Researcher: An aspartate flanked by hydrophobic side chains marks this site on our target, a transglycosylase SLT domain-containing protein from Enterobacterales.

The target sequence is: MYKTTTAILLCLMISKTSAADCFEQAGRDSNIDPDLLRAIAKVESGLNHLAVGKNPGRGFGIGLMQIDSQNFTHLKKFSITPEMLLDPCLNIYTGAYFLRLAVNRLGYNWDAVGAYNAGFSKSHRQDLRRHQYTSKVRHHYQNIKRK

The starting minibinder is: NDESDSEEAIRLGDEARRKYLEAKKAIAGGTDEAKKAAKKYVLNHPDLFELPKGVLKQLLRVVGLEDLIPEEVWKDDNFRDKIKDILKQ

Folding the sequences together gives this model.
Amino acid sequence: MYKTTTAILLCLMISKTSAADCFEQAGRDSNIDPDLLRAIAKVESGLNHLAVGKNPGRGFGIGLMQIDSQNFTHLKKFSITPEMLLDPCLNIYTGAYFLRLAVNRLGYNWDAVGAYNAGFSKSHRQDLRRHQYTSKVRHHYQNIKRK
Amino acid sequence: NDESDSEEAIRLGDEARRKYLEAKKAIAGGTDEAKKAAKKYVLNHPDLFELPKGVLKQLLRVVGLEDLIPEEVWKDDNFRDKIKDILKQ
Repeated sequence: MYKTTTAILLCLMISKTSAADCFEQAGRDSNIDPDLLRAIAKVESGLNHLAVGKNPGRGFGIGLMQIDSQNFTHLKKFSITPEMLLDPCLNIYTGAYFLRLAVNRLGYNWDAVGAYNAGFSKSHRQDLRRHQYTSKVRHHYQNIKRK
Repeated sequence: NDESDSEEAIRLGDEARRKYLEAKKAIAGGTDEAKKAAKKYVLNHPDLFELPKGVLKQLLRVVGLEDLIPEEVWKDDNFRDKIKDILKQ
């Protein structure tokens, strides 16, 4: 009985390692505001780590940060499979990595956040998609910061 | 067709969730065979050691190998080589 109780408490402590802790860790490691990562995840998945959603265009997204299926061949080179991306922390770290790539290219600004969702194409359609996306992310980001 | 697109997304989601839960059960079982298979997989894909430290740590956790890596190894400047050595044992 006591050993079983101790094991349950340890498992509960481990299961309390939430996506919230991983946003802080991934943000720190990627030099990105963790609240920005949280705002992106809120827009992308509603903070549902099991989300699989159809993306605008020709693919789908997986998990908290909605990692795009277009990246699956690249991620497989590093032994990251689509089902692994349902894990909250791996998903957040992977999303932070892709956002960092956009930030490295465009600067730490809302253009980089827009590129996370809609890429870097200069077309009118993609400009609109980036703007609509960043408006949503900025809204949630501001709400998080008011707390 | 919106209905057929929705069905495709549901099916892909169900398949991914099933595979995810199956992998977690195998890791939670903690069998020597599961760890042996994970080590072989990781060592046969050396490109994964080029991942950023944080991503690599999460990948090793997801495949059930993180408990084999002492925390001080992650702080070592040679952590990638030390991890490879540990996993070869």

Modeller: That is target D87, which forms a salt bridge with binder R61. All structures and binding outcomes here are computed, and none has been measured.

Researcher: Does D47->Y/Q58->N make the binder stick better?

Modeller: No, predicted binding stays roughly where it was. Binder Y47 rests against target K77 and F78, which the aspartate only grazed, while binder L48 loses F78. On helix 4, N58 keeps glutamine's contacts with target C89, L90 and Y93. The start remains the parent sequence, which only an improved mutant replaces.

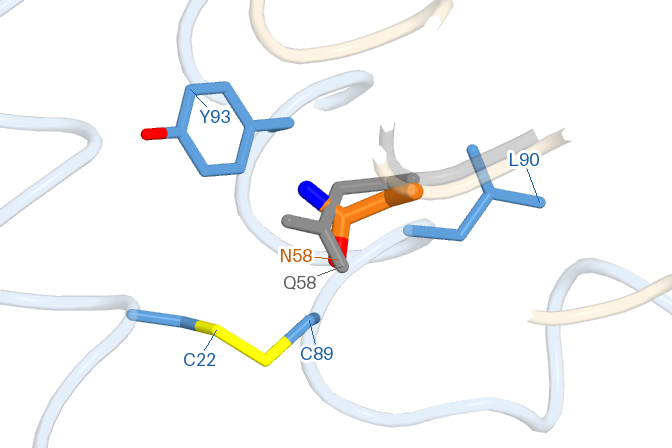
Q58->N is shown near target C89, L90 and Y93, with the old side chain gray, the new one orange and target residues blue. Only one of the repeated predictions is pictured each time, with dashes for its possible hydrogen bonds; the text counts only contacts that most of the models share.

Researcher: What does R17->M do to binding?

Modeller: It weakens predicted binding sharply. Methionine on helix 1 still touches target L50 and L86, but cannot make arginine's hydrogen bond to the L50 backbone, which probably explains the loss.

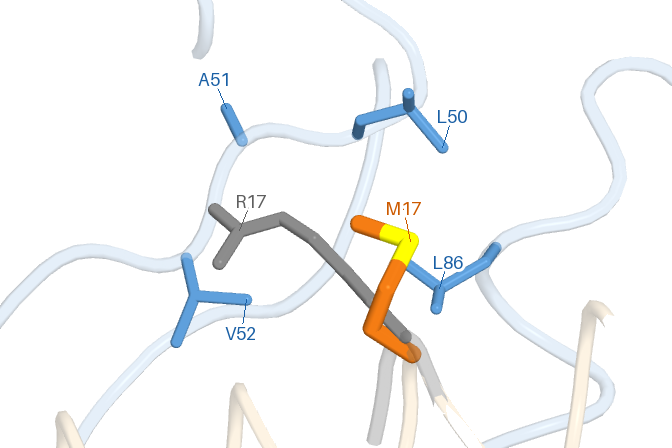
R17->M is shown beside target L50, A51, V52 and L86.

Researcher: Does Q58->K strengthen or weaken the complex?

Modeller: It greatly weakens the modelled complex. Lysine keeps glutamine's contacts and adds a hydrogen bond to target Q25, while binder D2 and L59 also gain contacts. These changes do not explain the drop.

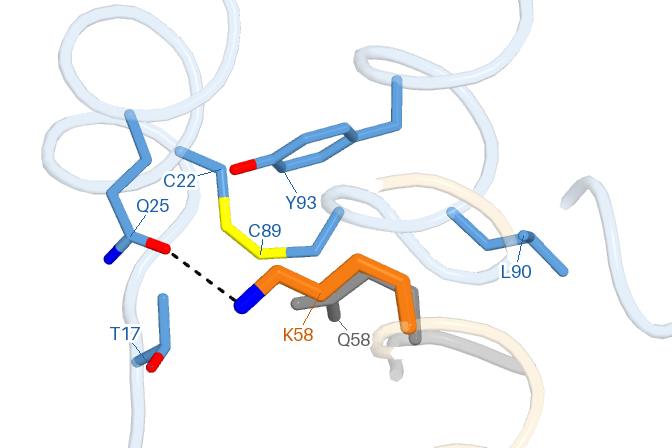
Q58->K is shown with target Q25, C89, L90 and Y93.

Researcher: Does V55->L give a better grip on the target?

Modeller: Yes, it improves predicted binding and enters the parent sequence. Valine on helix 4 touches target Y93, whereas the longer leucine also reaches Y97, plausibly covering more aromatic surface. Elsewhere, binder Y20 gains target E83, and binder L59 loses target M84.

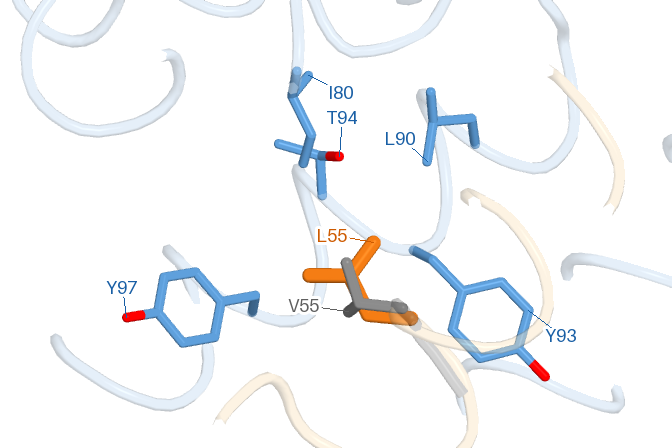
V55->L is shown among target I80, L90, Y93, T94 and Y97.

Researcher: What is the effect of L21->F/K24->Q?

Modeller: Computed binding strengthens, and both helix 1 substitutions carry forward. F21 meets target L50, where leucine had no lasting contact. Q24 gives up lysine's faint touch on target C11, and binder Y20 loses target E83. The new hydrophobic contact may be responsible, but neither substitution is tested alone.

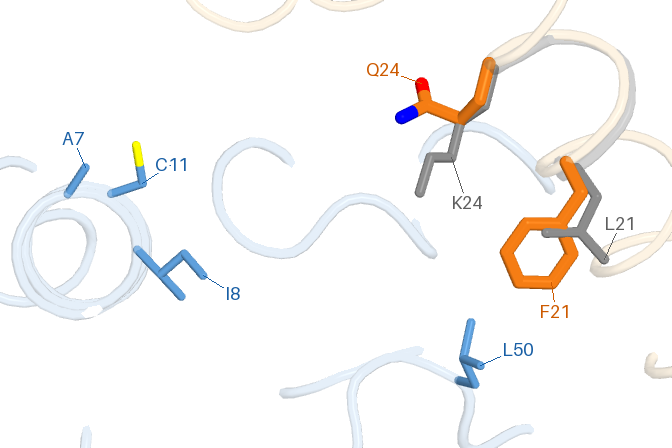
L21->F/K24->Q is shown with target A7, I8, C11 and L50.

Researcher: Does L12->E tighten or loosen the complex?

Modeller: Neither, by prediction. Both side chains lie against target F60 from helix 1, so that contact seems not to require leucine. The parent sequence keeps L12.

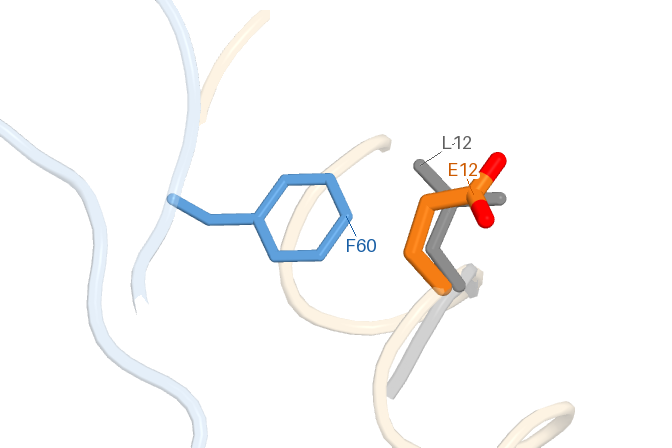
L12->E is shown beside target F60.

Researcher: Does A16->S help the binder stick?

Modeller: No, expected binding is about the same, so alanine stays. Both small residues touch target E83 from helix 1, and the hydroxyl finds no new partner.

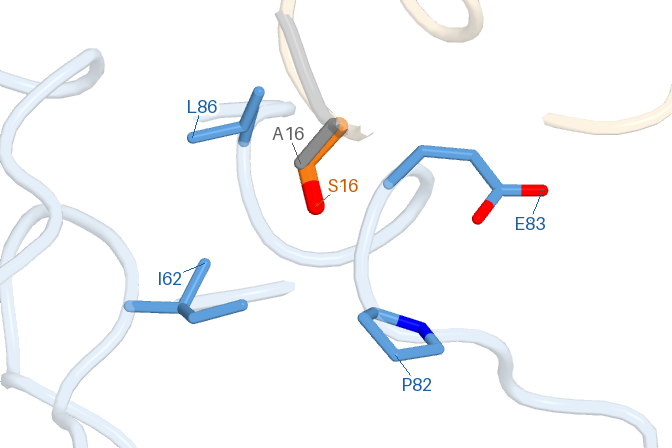
A16->S is shown near target I62, P82, E83 and L86.

Researcher: What does G54->L/L55->E do to binding?

Modeller: It weakens predicted binding severely, and the binder sits differently. L54 loses glycine's marginal contacts with target D29 and Y93. Position 55 leaves target Y93 and Y97 to touch F60 and hydrogen-bond to the G59 backbone. A carboxylate probably suits the tyrosine patch poorly, though its effect is not isolated.

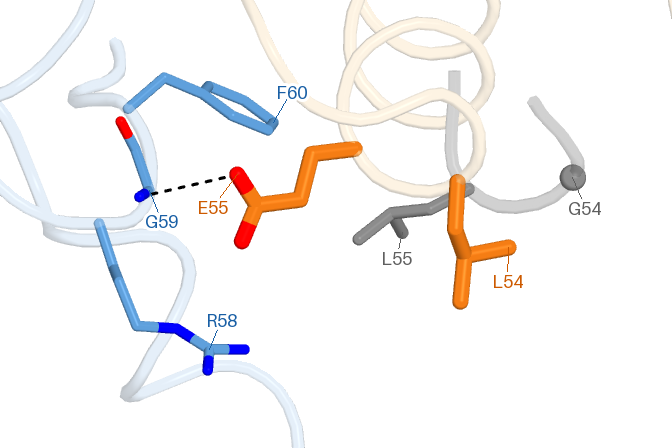
G54->L/L55->E is shown near target R58, G59 and F60, with the old binder overlaid on the new pose.

Researcher: Does L12->H/K19->R/Q58->R strengthen or weaken the complex?

Modeller: It weakens the modelled complex. Binder H12 and R19 retain target F60 and E83 respectively. Binder R58 keeps target L90 and Y93 but loses C89, and the salt bridge from binder R61 to target D87 disappears. Those losses may matter, but no single substitution can be blamed.

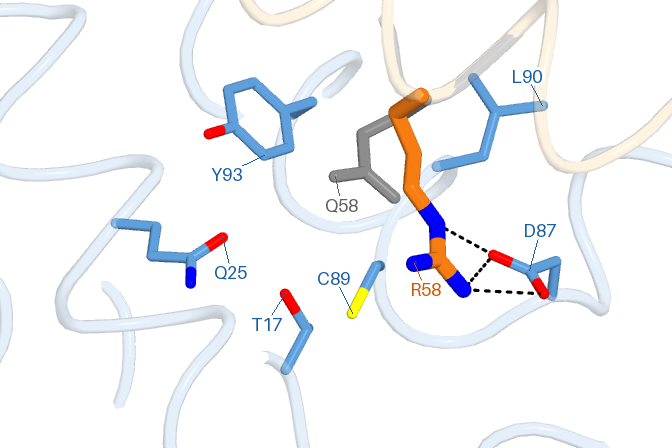
Q58->R is shown with target Q25, D87, C89, L90 and Y93.

Researcher: Does D5->E make the binder hold better?

Modeller: No, predicted binding hardly moves, and D5 stays. Either acid on helix 1 touches target K54, and a new contact between binder A9 and target F60 brings no evident benefit.

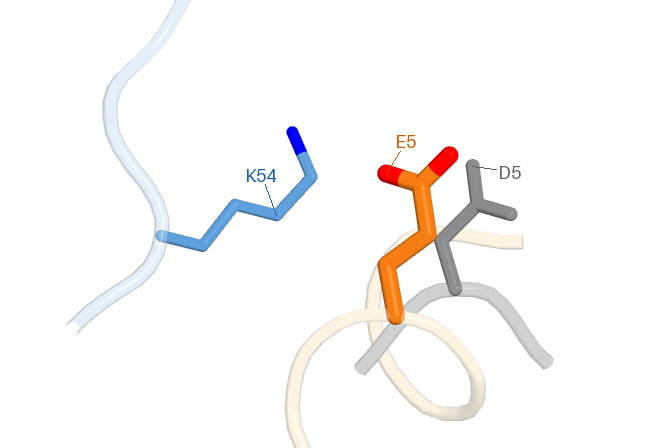
D5->E is shown beside target K54.

Researcher: What happens with Y20->V/G54->N/L55->E?

Modeller: Computed binding falls steeply, and the binder repositions. V20 keeps target D87 but trades L50 and L86 for L90, while N54 has no stable partner. E55 again leaves the tyrosines for target G59 and F60. Both repositioned mutants carry E55, but both also replace G54, so either change could be responsible.

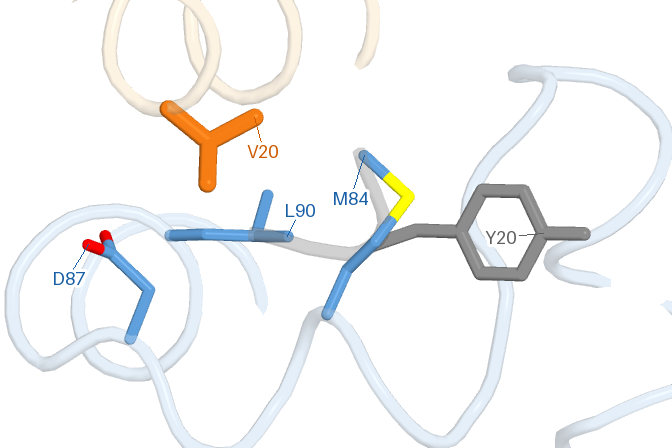
Y20->V is shown near target M84, D87 and L90, with the old binder overlaid on the new pose.

Researcher: Is the complex stronger or weaker with L48->R/P52->V/R61->K?

Modeller: It is predicted to be far weaker. In the parent sequence, these positions meet target F78, Y97 and D87 respectively. The mutant cannot be placed reliably, so there are no new contacts to explain the result.

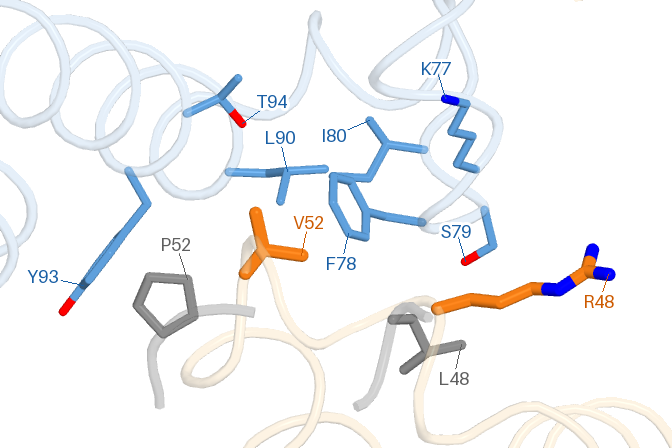
L48->R/P52->V is shown near target F78, I80 and Y93, with the mutant overlaid on the earlier pose.

Researcher: Does L55->F make the binder stick better?

Modeller: No, modelled binding stays about level, so leucine remains. Phenylalanine keeps target Y93 and Y97 and adds I80, L90 and T94. Touching more residues need not mean a better fit.

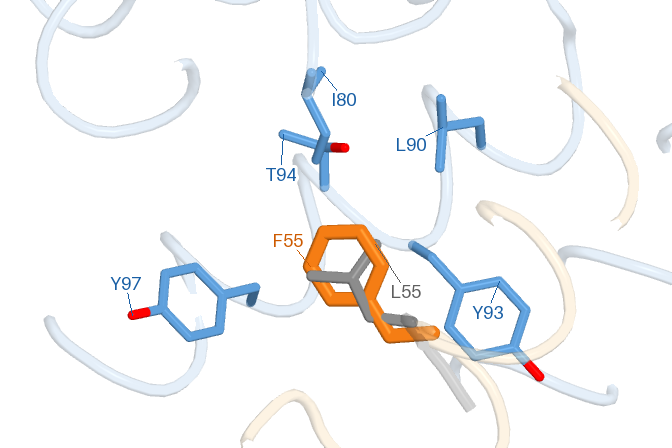
L55->F is shown among target I80, L90, Y93, T94 and Y97.

Researcher: What does Q58->D do to binding?

Modeller: It weakens predicted binding. Aspartate keeps glutamine's contacts and hydrogen-bonds to the target L90 backbone, but lies near target D87, which probably repels it. Every mutant with a charge here fares worse, while the one with asparagine holds level, suggesting a preference for a neutral side chain.

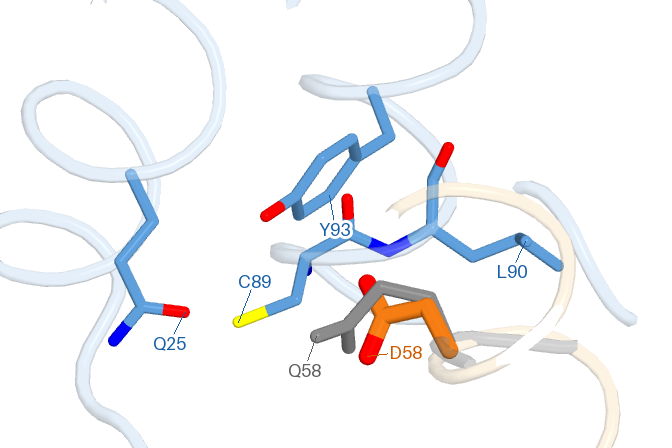
Q58->D is shown with target Q25, C89, L90 and Y93.

Researcher: Does L59->M strengthen or weaken the complex?

Modeller: It does neither in the predictions and is not kept. On helix 4, methionine retains target I80 and adds S79, M84 and L90. Binder E8 and A9 gain target F60, but binder V63 loses target M84, perhaps offsetting the gains.

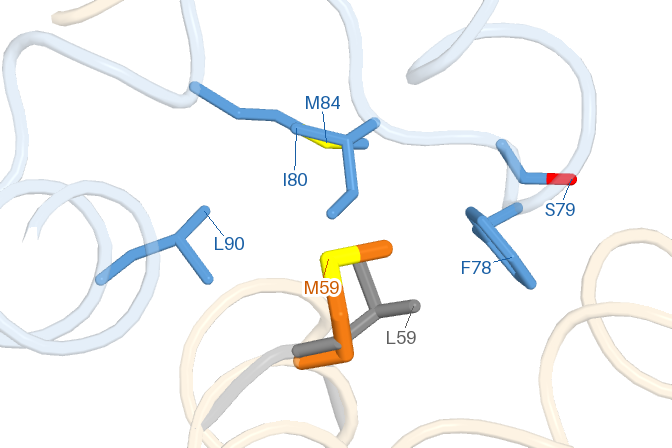
L59->M is shown among target F78, S79, I80, M84 and L90.

Researcher: Does A16->I/L48->A/L59->V improve the binder's hold?

Modeller: Yes, predicted binding improves, and all three join the parent sequence. I16 extends beyond alanine's contact with target E83 to P82 and L86. The smaller A48 and V59 retain target F78 and I80 respectively. Binder Y20 regains target E83, and binder H45 reaches target K77. Filling space at 16 while trimming elsewhere may seat the binder better, but the contributions cannot be separated.

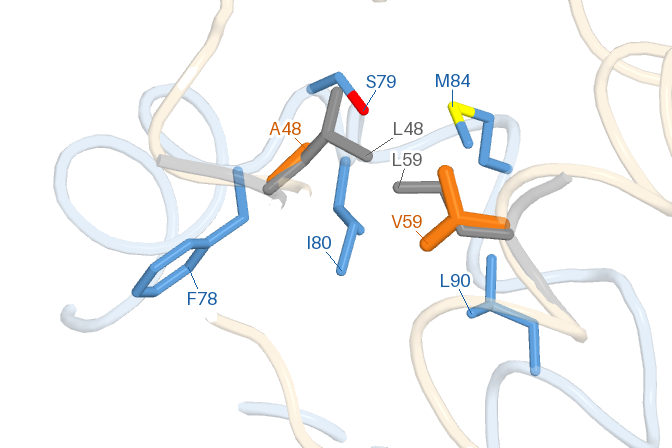
L48->A/L59->V is shown with target F78, S79, I80, M84 and L90.

Researcher: What does E8->R/P52->G do to binding?

Modeller: Nothing notable; computed binding holds steady, and neither is kept. Binder E8 had no lasting contact, whereas R8 touches target R58 and hydrogen-bonds to its backbone, bringing two positive charges close. G52 loses proline's contact with target Y97, while binder A9 and I16 gain target K54 and I62 respectively. Gains and costs may cancel.

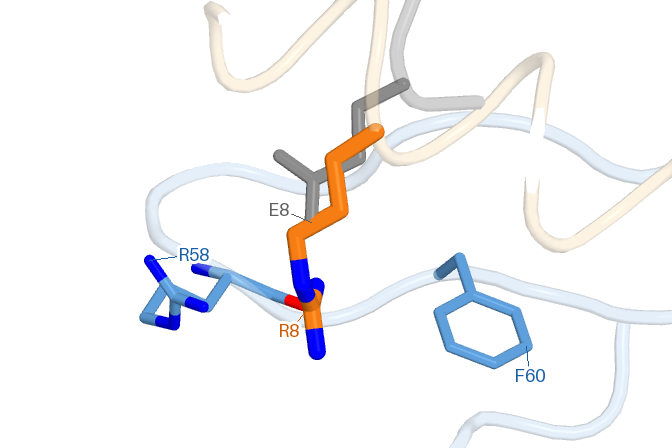
E8->R is shown beside target R58 and F60.

Researcher: Which design comes out best overall?

Modeller: The one carrying A16->I/L21->F/K24->Q/L48->A/V55->L/L59->V. It is predicted to bind far better than the start, and its interface is modelled with confidence.

Its sequence is: NDESDSEEAIRLGDEIRRKYFEAQKAIAGGTDEAKKAAKKYVLNHPDAFELPKGLLKQVLRVVGLEDLIPEEVWKDDNFRDKIKDILKQ

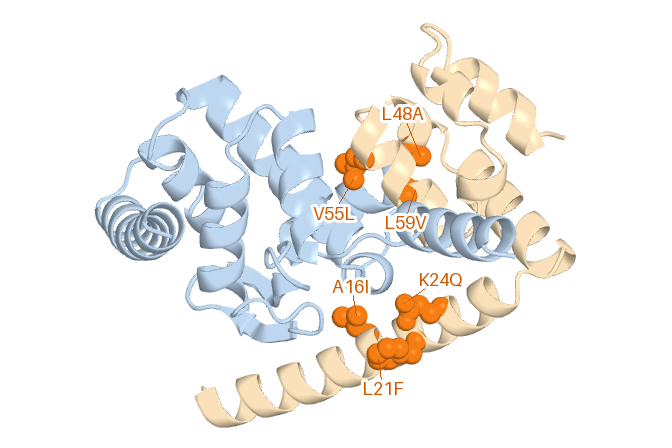
The final complex is shown with the target pale blue, the binder pale orange and side chains that differ from the start as orange spheres.

Researcher: What does this target want from a binder?

Modeller: The predictions favor hydrophobic coverage with a few polar anchors. On binder helix 1, that means a branched I16 and aromatic Y20 and F21 over the target surface around L50, E83 and L86, with R17 bonding to the L50 backbone. In the binder's middle, Y41 bonds to the target S79 backbone, and a small A48 suffices against target F78 alongside I16 and V59.

On helix 4, they favor leucine or phenylalanine at 55 against target Y93 and Y97, a neutral amide at 58, hydrophobic residues at 59, 62 and 63 over target I80 and M84, and R61 paired with target D87. Binder positions 5 and 12 appear more tolerant. The predictions argue against losing R17's hydrogen bond, putting either charge at 58, or combining glutamate at 55 with a replacement for G54.